Minibinder design against a Streptomyces caspase

The target was an EACC1-associated caspase from Streptomyces, possibly a single domain of the protein.

Target sequence: MVALADPARSEAVPVGVHDYVNLEGLPAVARNVEGLRQALTDPAVWGLPASACTVISQPGDVGLVLDTVREKARRASDTLFVYYAGHGLTDPHTDELYLALPHSDREREYTSLRYEYLRRAVLDVQASTQRAVLILHCCYSGRADRGSGRGRGNVSAHRVRPVPPCPRPGRPTPRSPVS

Starting binder sequence: MSERRRVLPVEAAFRSRRRAERVAAALRRAGLDVERDFERGLIIYIPGLPDVSPDFLSDPELRARFLRMLRRILRR

Predicted structure:
Amino acid sequence: MVALADPARSEAVPVGVHDYVNLEGLPAVARNVEGLRQALTDPAVWGLPASACTVISQPGDVGLVLDTVREKARRASDTLFVYYAGHGLTDPHTDELYLALPHSDREREYTSLRYEYLRRAVLDVQASTQRAVLILHCCYSGRADRGSGRGRGNVSAHRVRPVPPCPRPGRPTPRSPVS
Amino acid sequence: MSERRRVLPVEAAFRSRRRAERVAAALRRAGLDVERDFERGLIIYIPGLPDVSPDFLSDPELRARFLRMLRRILRR
């Protein structure tokens, strides 16, 4: 059996955003975040204590997410594990990645969580911390490209880091008209 | 690098160079590319993972791939 990071000295912050005011819903995200929580706390996988796995579902603001991550970064003496699932939005002028929250509005970038801020919070761990992990499971919304006038979401000058494509809705798309 | 690549962005930073190098080697043996950021320790960026959506843990095959990657990152 391969020895893993010490779960008793680790913290996890799974973040999931599945229901949106201005964006297409991602109902599978809620199931995936719960599945992740179960996997991380399962002794057969990692065995993280339940109290060390802080799930944030439908966060109302950026500060809640960042403050929680920084608090857990101060507590984690072995591993900090952060996961986000939801919509990724790219600023058409800067190619900056933003992580959508329930009330995110493409026209107001400050309603979304800047990836750079999340990355800094994850890396702001103690000197004794052995590893910090950030997983982004986000997609670009094709509707945002069409509806925002920023139909150039696939700008060829975006070079820093590729982002996975937006998932299709959980149900089949009809072949003919719409969806 | 002007074109999109199909990757699952994962960043992992390690305080121990030896541990980071062991993890990087294990991921490369599994067929994954690993990039390093020496200014912040060793940060592992893993391009080439399956291009998946937020619902990937509902798919047993993709879930198993994710958990295998996770165990490699968490390996002491």

The structures and binding effects described here are computed estimates, presumably reasonable, and none was measured.

The first round replaced P with L at position 9, in the binder's first strand, for a large predicted gain. Proline already made a backbone hydrogen bond with target L136. Leucine kept it and added side-chain packing against that residue, while the pose shifted and binder R71 and L74 met target L4 and A5. Leucine probably helped by supplying both hydrophobic surface and a backbone better suited to a strand. This design became the baseline.

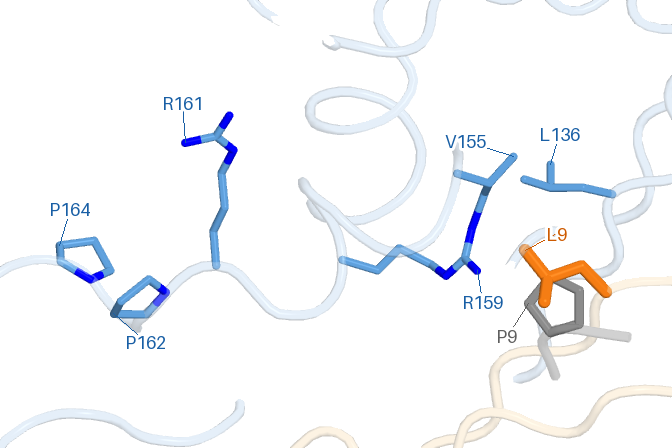
P to L at position 9 near target L136, with the old side chain gray, the new one orange and target residues blue. Here and below, any dashes link polar atoms that lie close in one sampled model; a bond that most other predictions lack is treated as absent in the text.

F to Y at position 14, farther along the strand, was predicted to be tolerated. Both rings lay against target R131, and the added hydroxyl found no steady partner. In a shifted pose, binder R6 gained a contact with target C138 and binder L74 lost its packing on target A5. The baseline kept F14.

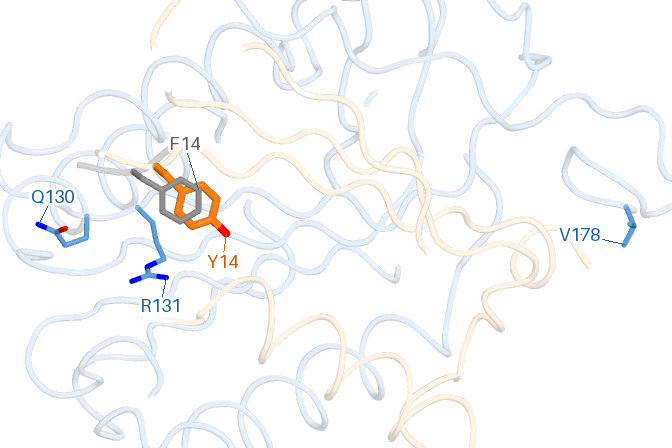
F to Y at position 14, beside target Q130 and R131.

Changing Y to D at position 45, in the third strand, left predicted affinity about the same. Neither side chain touched the target consistently, so the new negative charge apparently had little to act on. The replacement was not kept.

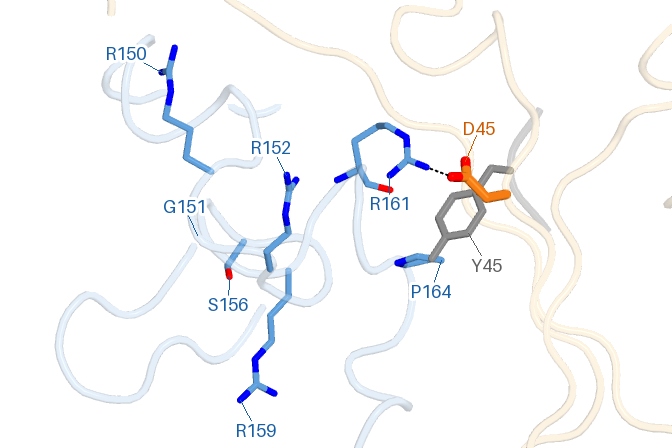
Y to D at position 45, with target R150, R152, R159 and R161.

With E to R at position 11, in the first strand, predicted affinity decreased. Glutamate had formed a salt bridge with target R119. Arginine preserved the hydrogen bonds to target Y115 and the L134 backbone, but put a positive charge beside R119, and the pose moved. Turning attraction into repulsion was the likely cause, and E11 stayed.

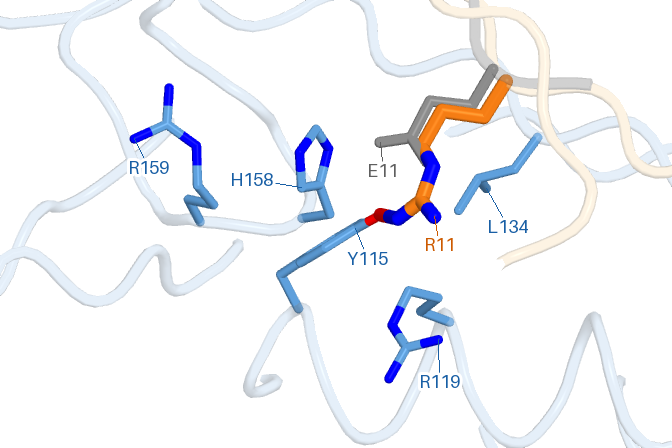
E to R at position 11, near target Y115, R119 and L134.

Next came L to F at position 8, a neutral replacement in the prediction. The aromatic ring rested on target I135 and H137 just as leucine had, though the pose adjusted. This strand site seemed to accept either hydrophobic shape without rewarding extra size. The baseline was unchanged.

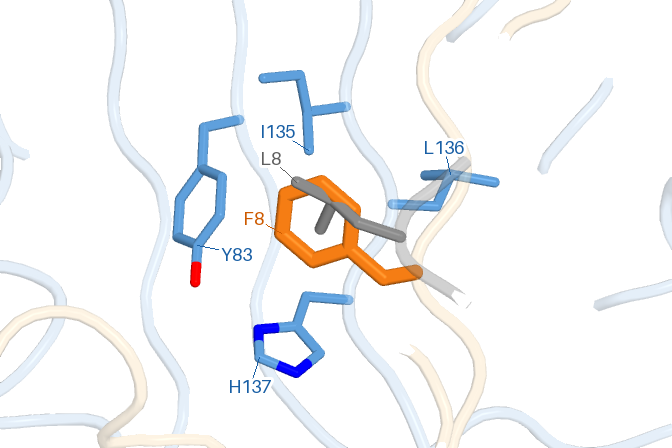
L to F at position 8, alongside target I135 and H137.

L to E at position 70, in the second helix, was predicted to be severely damaging. Leucine had packed against target F81. The variant could not be placed reliably on the target, so its contacts were unknown, but burying a carboxylate against an aromatic, water-excluding surface would plausibly be costly. L70 was retained.

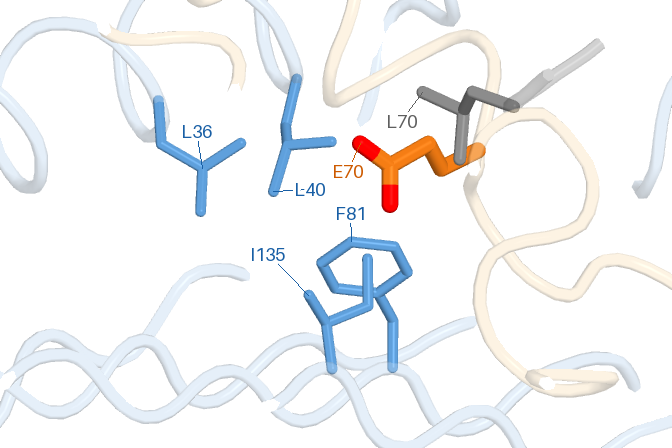
L to E at position 70, overlaid on the earlier design's pose, with target L36, L40, F81 and I135.

In the same helix, F to W at position 66 gave a predicted loss. Phenylalanine had touched target L36 and I135, whereas tryptophan touched L36 and Y83. The binder shifted, and new contacts from its V52 to target L26, N32 and A85 did not compensate. The larger ring may have fitted poorly between the target's helix and strands. F66 remained.

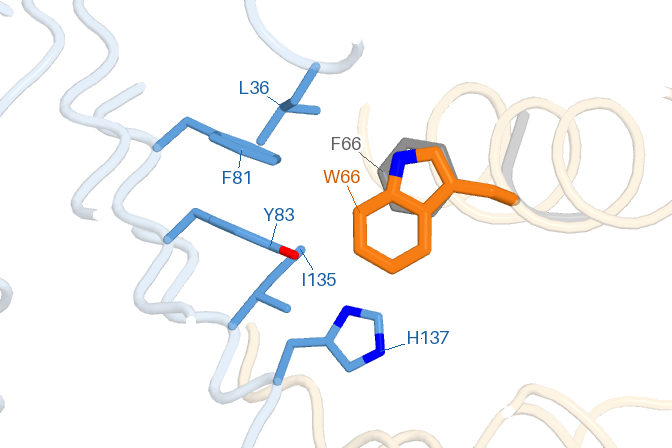
F to W at position 66, among target L36, Y83 and I135.

Predicted affinity fell sharply with R to W at position 19, in the first helix. Arginine had hydrogen-bonded to target Q130, despite sitting near the like-charged R131. Tryptophan removed that repulsion and packed against both residues, but the hydrogen bond disappeared, the pose moved and binder R71 left target L4. A flexible polar side chain may suit this spot better than a bulky ring. The replacement was dropped.

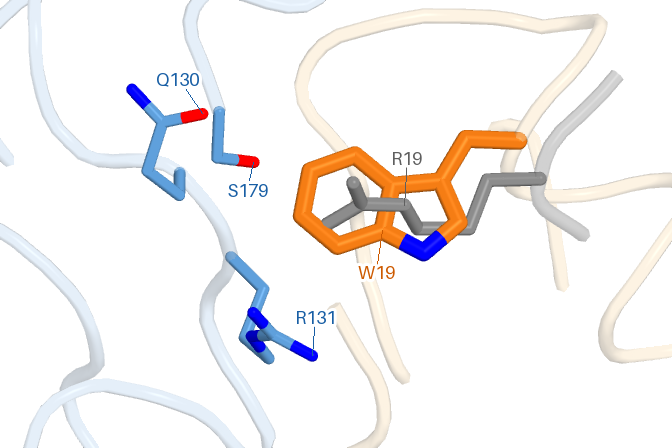
R to W at position 19, next to target Q130 and R131.

The round with A to P at position 13, in the first strand, produced a large predicted loss. Alanine had paired with the backbone of target A132. Proline, which has no amide hydrogen to donate, lost that bond and instead pressed against target L123, R131 and A132. As the pose shifted, binder F14 lost target R131 and binder R15 lost its backbone bond to target Q130, suggesting that this end of the strand had come loose. A13 stayed.

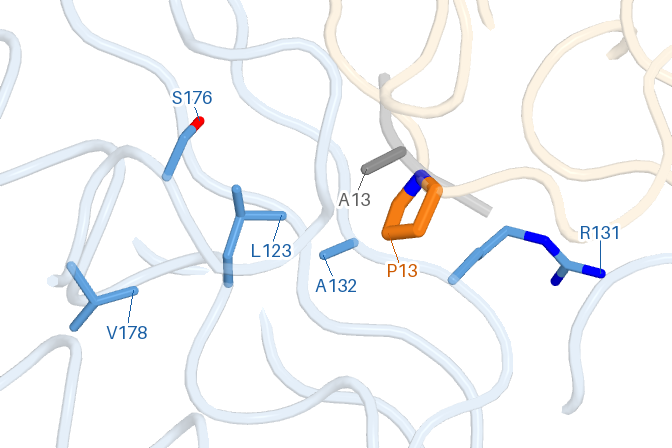
A to P at position 13, with target L123, R131 and A132.

Replacing R with W at position 6, early in the first strand, was predicted to be advantageous. Arginine had no consistent partner on the target. In an adjusted pose, tryptophan nestled against target L26, V29, H137, C138 and C139, and binder R71 gained a hydrogen bond to the target A44 backbone. The broad ring probably filled a largely hydrophobic patch that had gone unused. W6 joined L9 in the baseline.

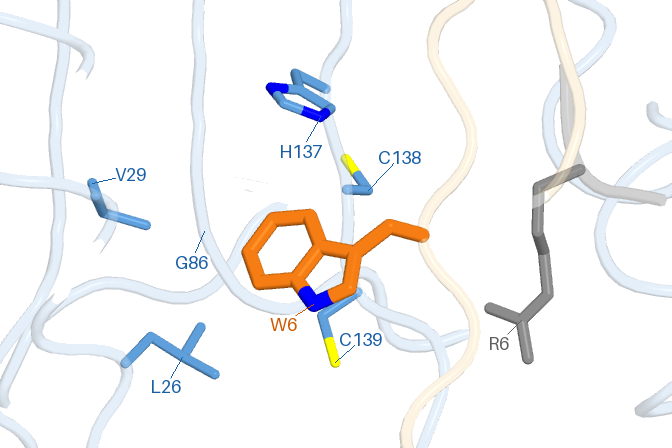
R to W at position 6, with the old binder overlaid on the new pose, near target L26, V29, H137, C138 and C139.

Y to R at position 45 increased predicted affinity. In the current baseline, this third-strand tyrosine packed against and hydrogen-bonded to target R168, while arginine only grazed target P162. Elsewhere, binder V52, L74 and R76 gained contacts with target H137, R131 and L4, respectively, and binder R15 lost target S128. The local contacts did not explain the gain, which may have been indirect. R45 was carried forward.

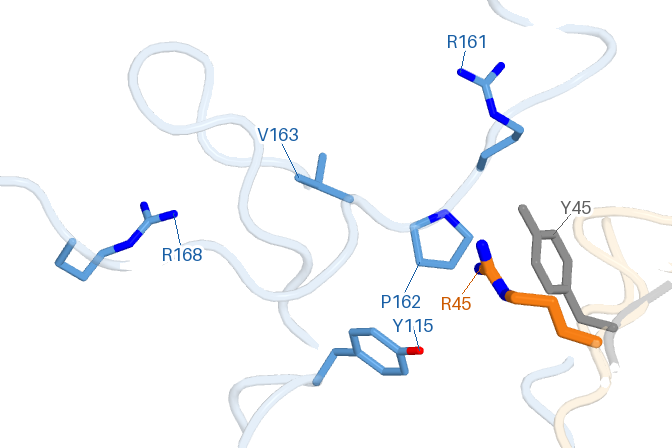
Y to R at position 45, near target P162 and R168.

At the end of the second helix, L to D at position 74 brought a steep predicted loss. Leucine had packed against target A5 and W46, with backbone hydrogen bonds to A5 and R131. Aspartate kept only the A5 packing. The pose shifted, and binder V52 and S53 also lost hold of target H137. A charge in this mostly nonpolar corner probably unsettled the wider interface. The baseline kept L74.

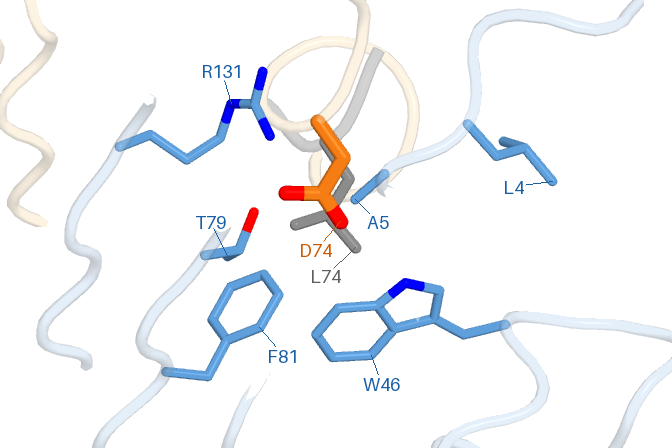
L to D at position 74, with target A5, W46 and R131.

V to T at position 7 made no appreciable difference to predicted binding. Threonine, also beta-branched and comfortable in a strand, maintained the backbone bond with target C138 but gave up valine's packing against target Y140. That side-chain contact therefore seemed dispensable. V7 was left in place.

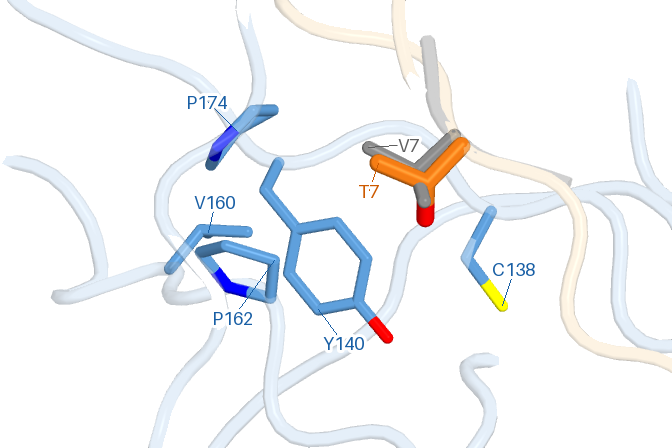
V to T at position 7, beside target C138 and Y140.

In the binder's tail, R to Q at position 75 was predicted to be tolerated. The contact with target V2 disappeared, while the backbone hydrogen bond to target R131 survived. Neither arginine's length nor its charge appeared important here, and the baseline did not change.

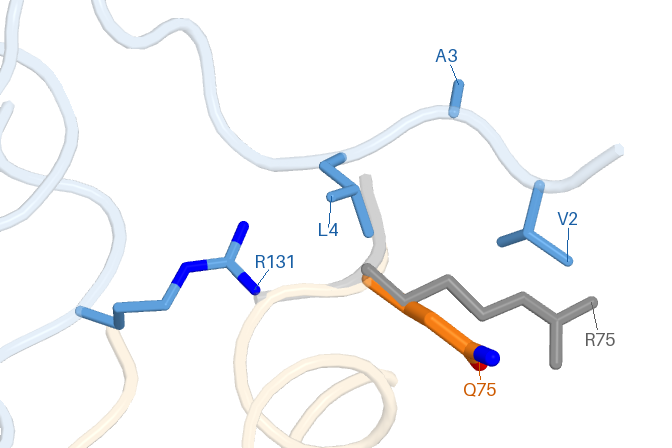
R to Q at position 75, near target V2 and R131.

For L to V at position 74, predicted affinity held steady. Valine lost the packing on target A5 and W46 and the hydrogen bond to target R131, but packed against R131 and kept the backbone bond with A5. Set beside the aspartate result, this suggested that staying nonpolar and preserving the A5 bond mattered more than reaching W46. L74 was retained.

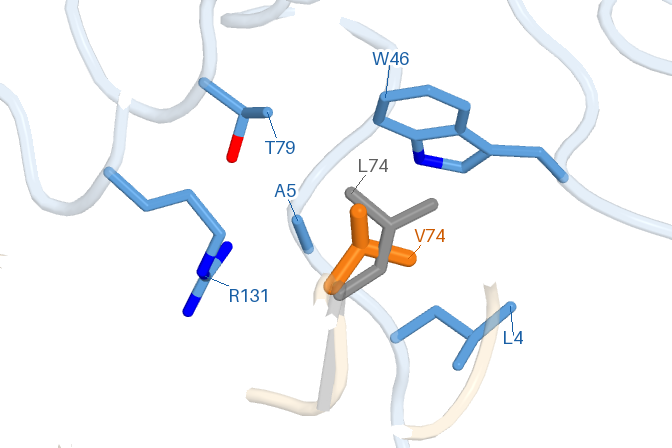
L to V at position 74, with target A5, W46 and R131.

L to H at position 57, in the loop before the second helix, was predicted to be damaging. Leucine had lain against N32, G35 and L36 on a target helix, with a backbone hydrogen bond to N32. Histidine made no lasting contact, and binder P54 lost target A28, although it gained a bond to N32. The more polar ring was probably a poor match for this surface. It was not adopted.

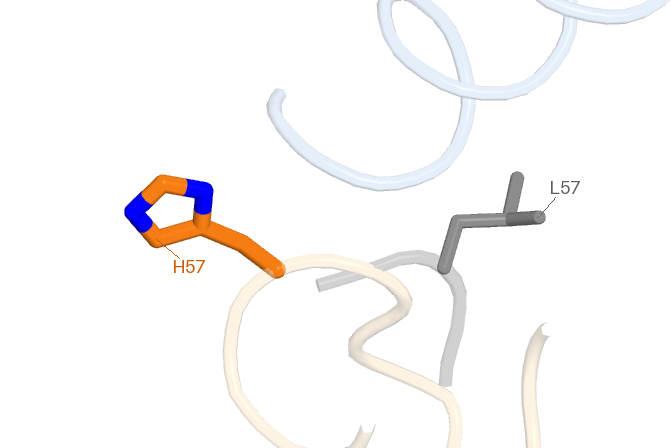
L to H at position 57, with the old binder overlaid on the new pose and no target residue close enough to be drawn.

Another loop replacement, D to E at position 33, gave neither a predicted gain nor a loss. Aspartate had formed a salt bridge with target R159, whereas the longer glutamate had no steady partner. The bridge apparently contributed little, as is common for ion pairs exposed to water. D33 stayed.

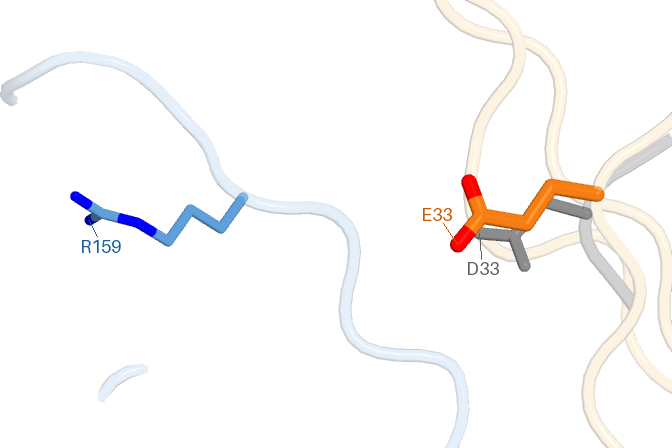
D to E at position 33, near target R159.

F to W at position 14 lowered predicted affinity. Tryptophan still lay against target R131, but binder E11 lost its salt bridge to target R119, and binder R15 and S53 lost contacts with target A127 and H137. Since tyrosine had been tolerated in an earlier baseline, the bulkier double ring may have disturbed the strand's seating. F14 was kept.

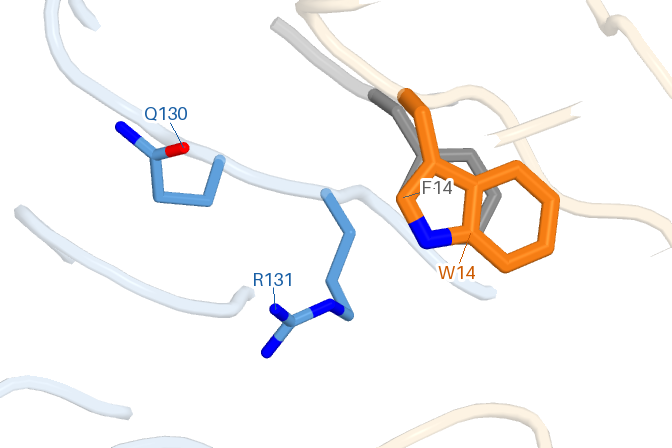
F to W at position 14, beside target Q130 and R131.

The best design overall carried P to L at position 9, R to W at position 6 and Y to R at position 45. It showed a large predicted gain over the start, with a confidently modelled interface.

Final binder sequence: MSERRWVLLVEAAFRSRRRAERVAAALRRAGLDVERDFERGLIIRIPGLPDVSPDFLSDPELRARFLRMLRRILRR

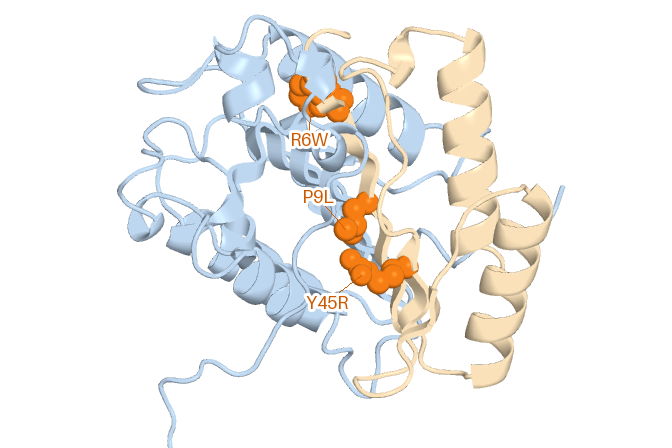
The whole final complex, with the target pale blue, the binder pale orange and side chains that differ from the start shown as orange spheres.

Taken together, the predictions favored a binder whose first strand pairs, backbone to backbone, with the target stretch from Q130 to Y140. Along that binder strand, they favored tryptophan at position 6 for the patch around target L26 and V29, leucine or phenylalanine at 8, and leucine at 9 against target L136. Position 11 preferred glutamate facing target R119, position 13 an intact backbone bond to target A132, and position 14 phenylalanine or tyrosine against target R131.

The predictions also favored a hydrophobic face formed by binder L57, F66 and L70 against target L36, I135 and F81, with leucine or valine at 74 near target A5. Arginine did better than tryptophan at binder position 19, and better than tyrosine at 45 for unclear reasons. Binder positions 7, 33 and 75 accepted the polar replacements tried. The changes to avoid, by these predictions, were proline at 9 or 13, a positive charge at 11, acidic side chains at 70 or 74, histidine at 57, and tryptophan at 14, 19 or 66, where added bulk seemed to have no patch to fill.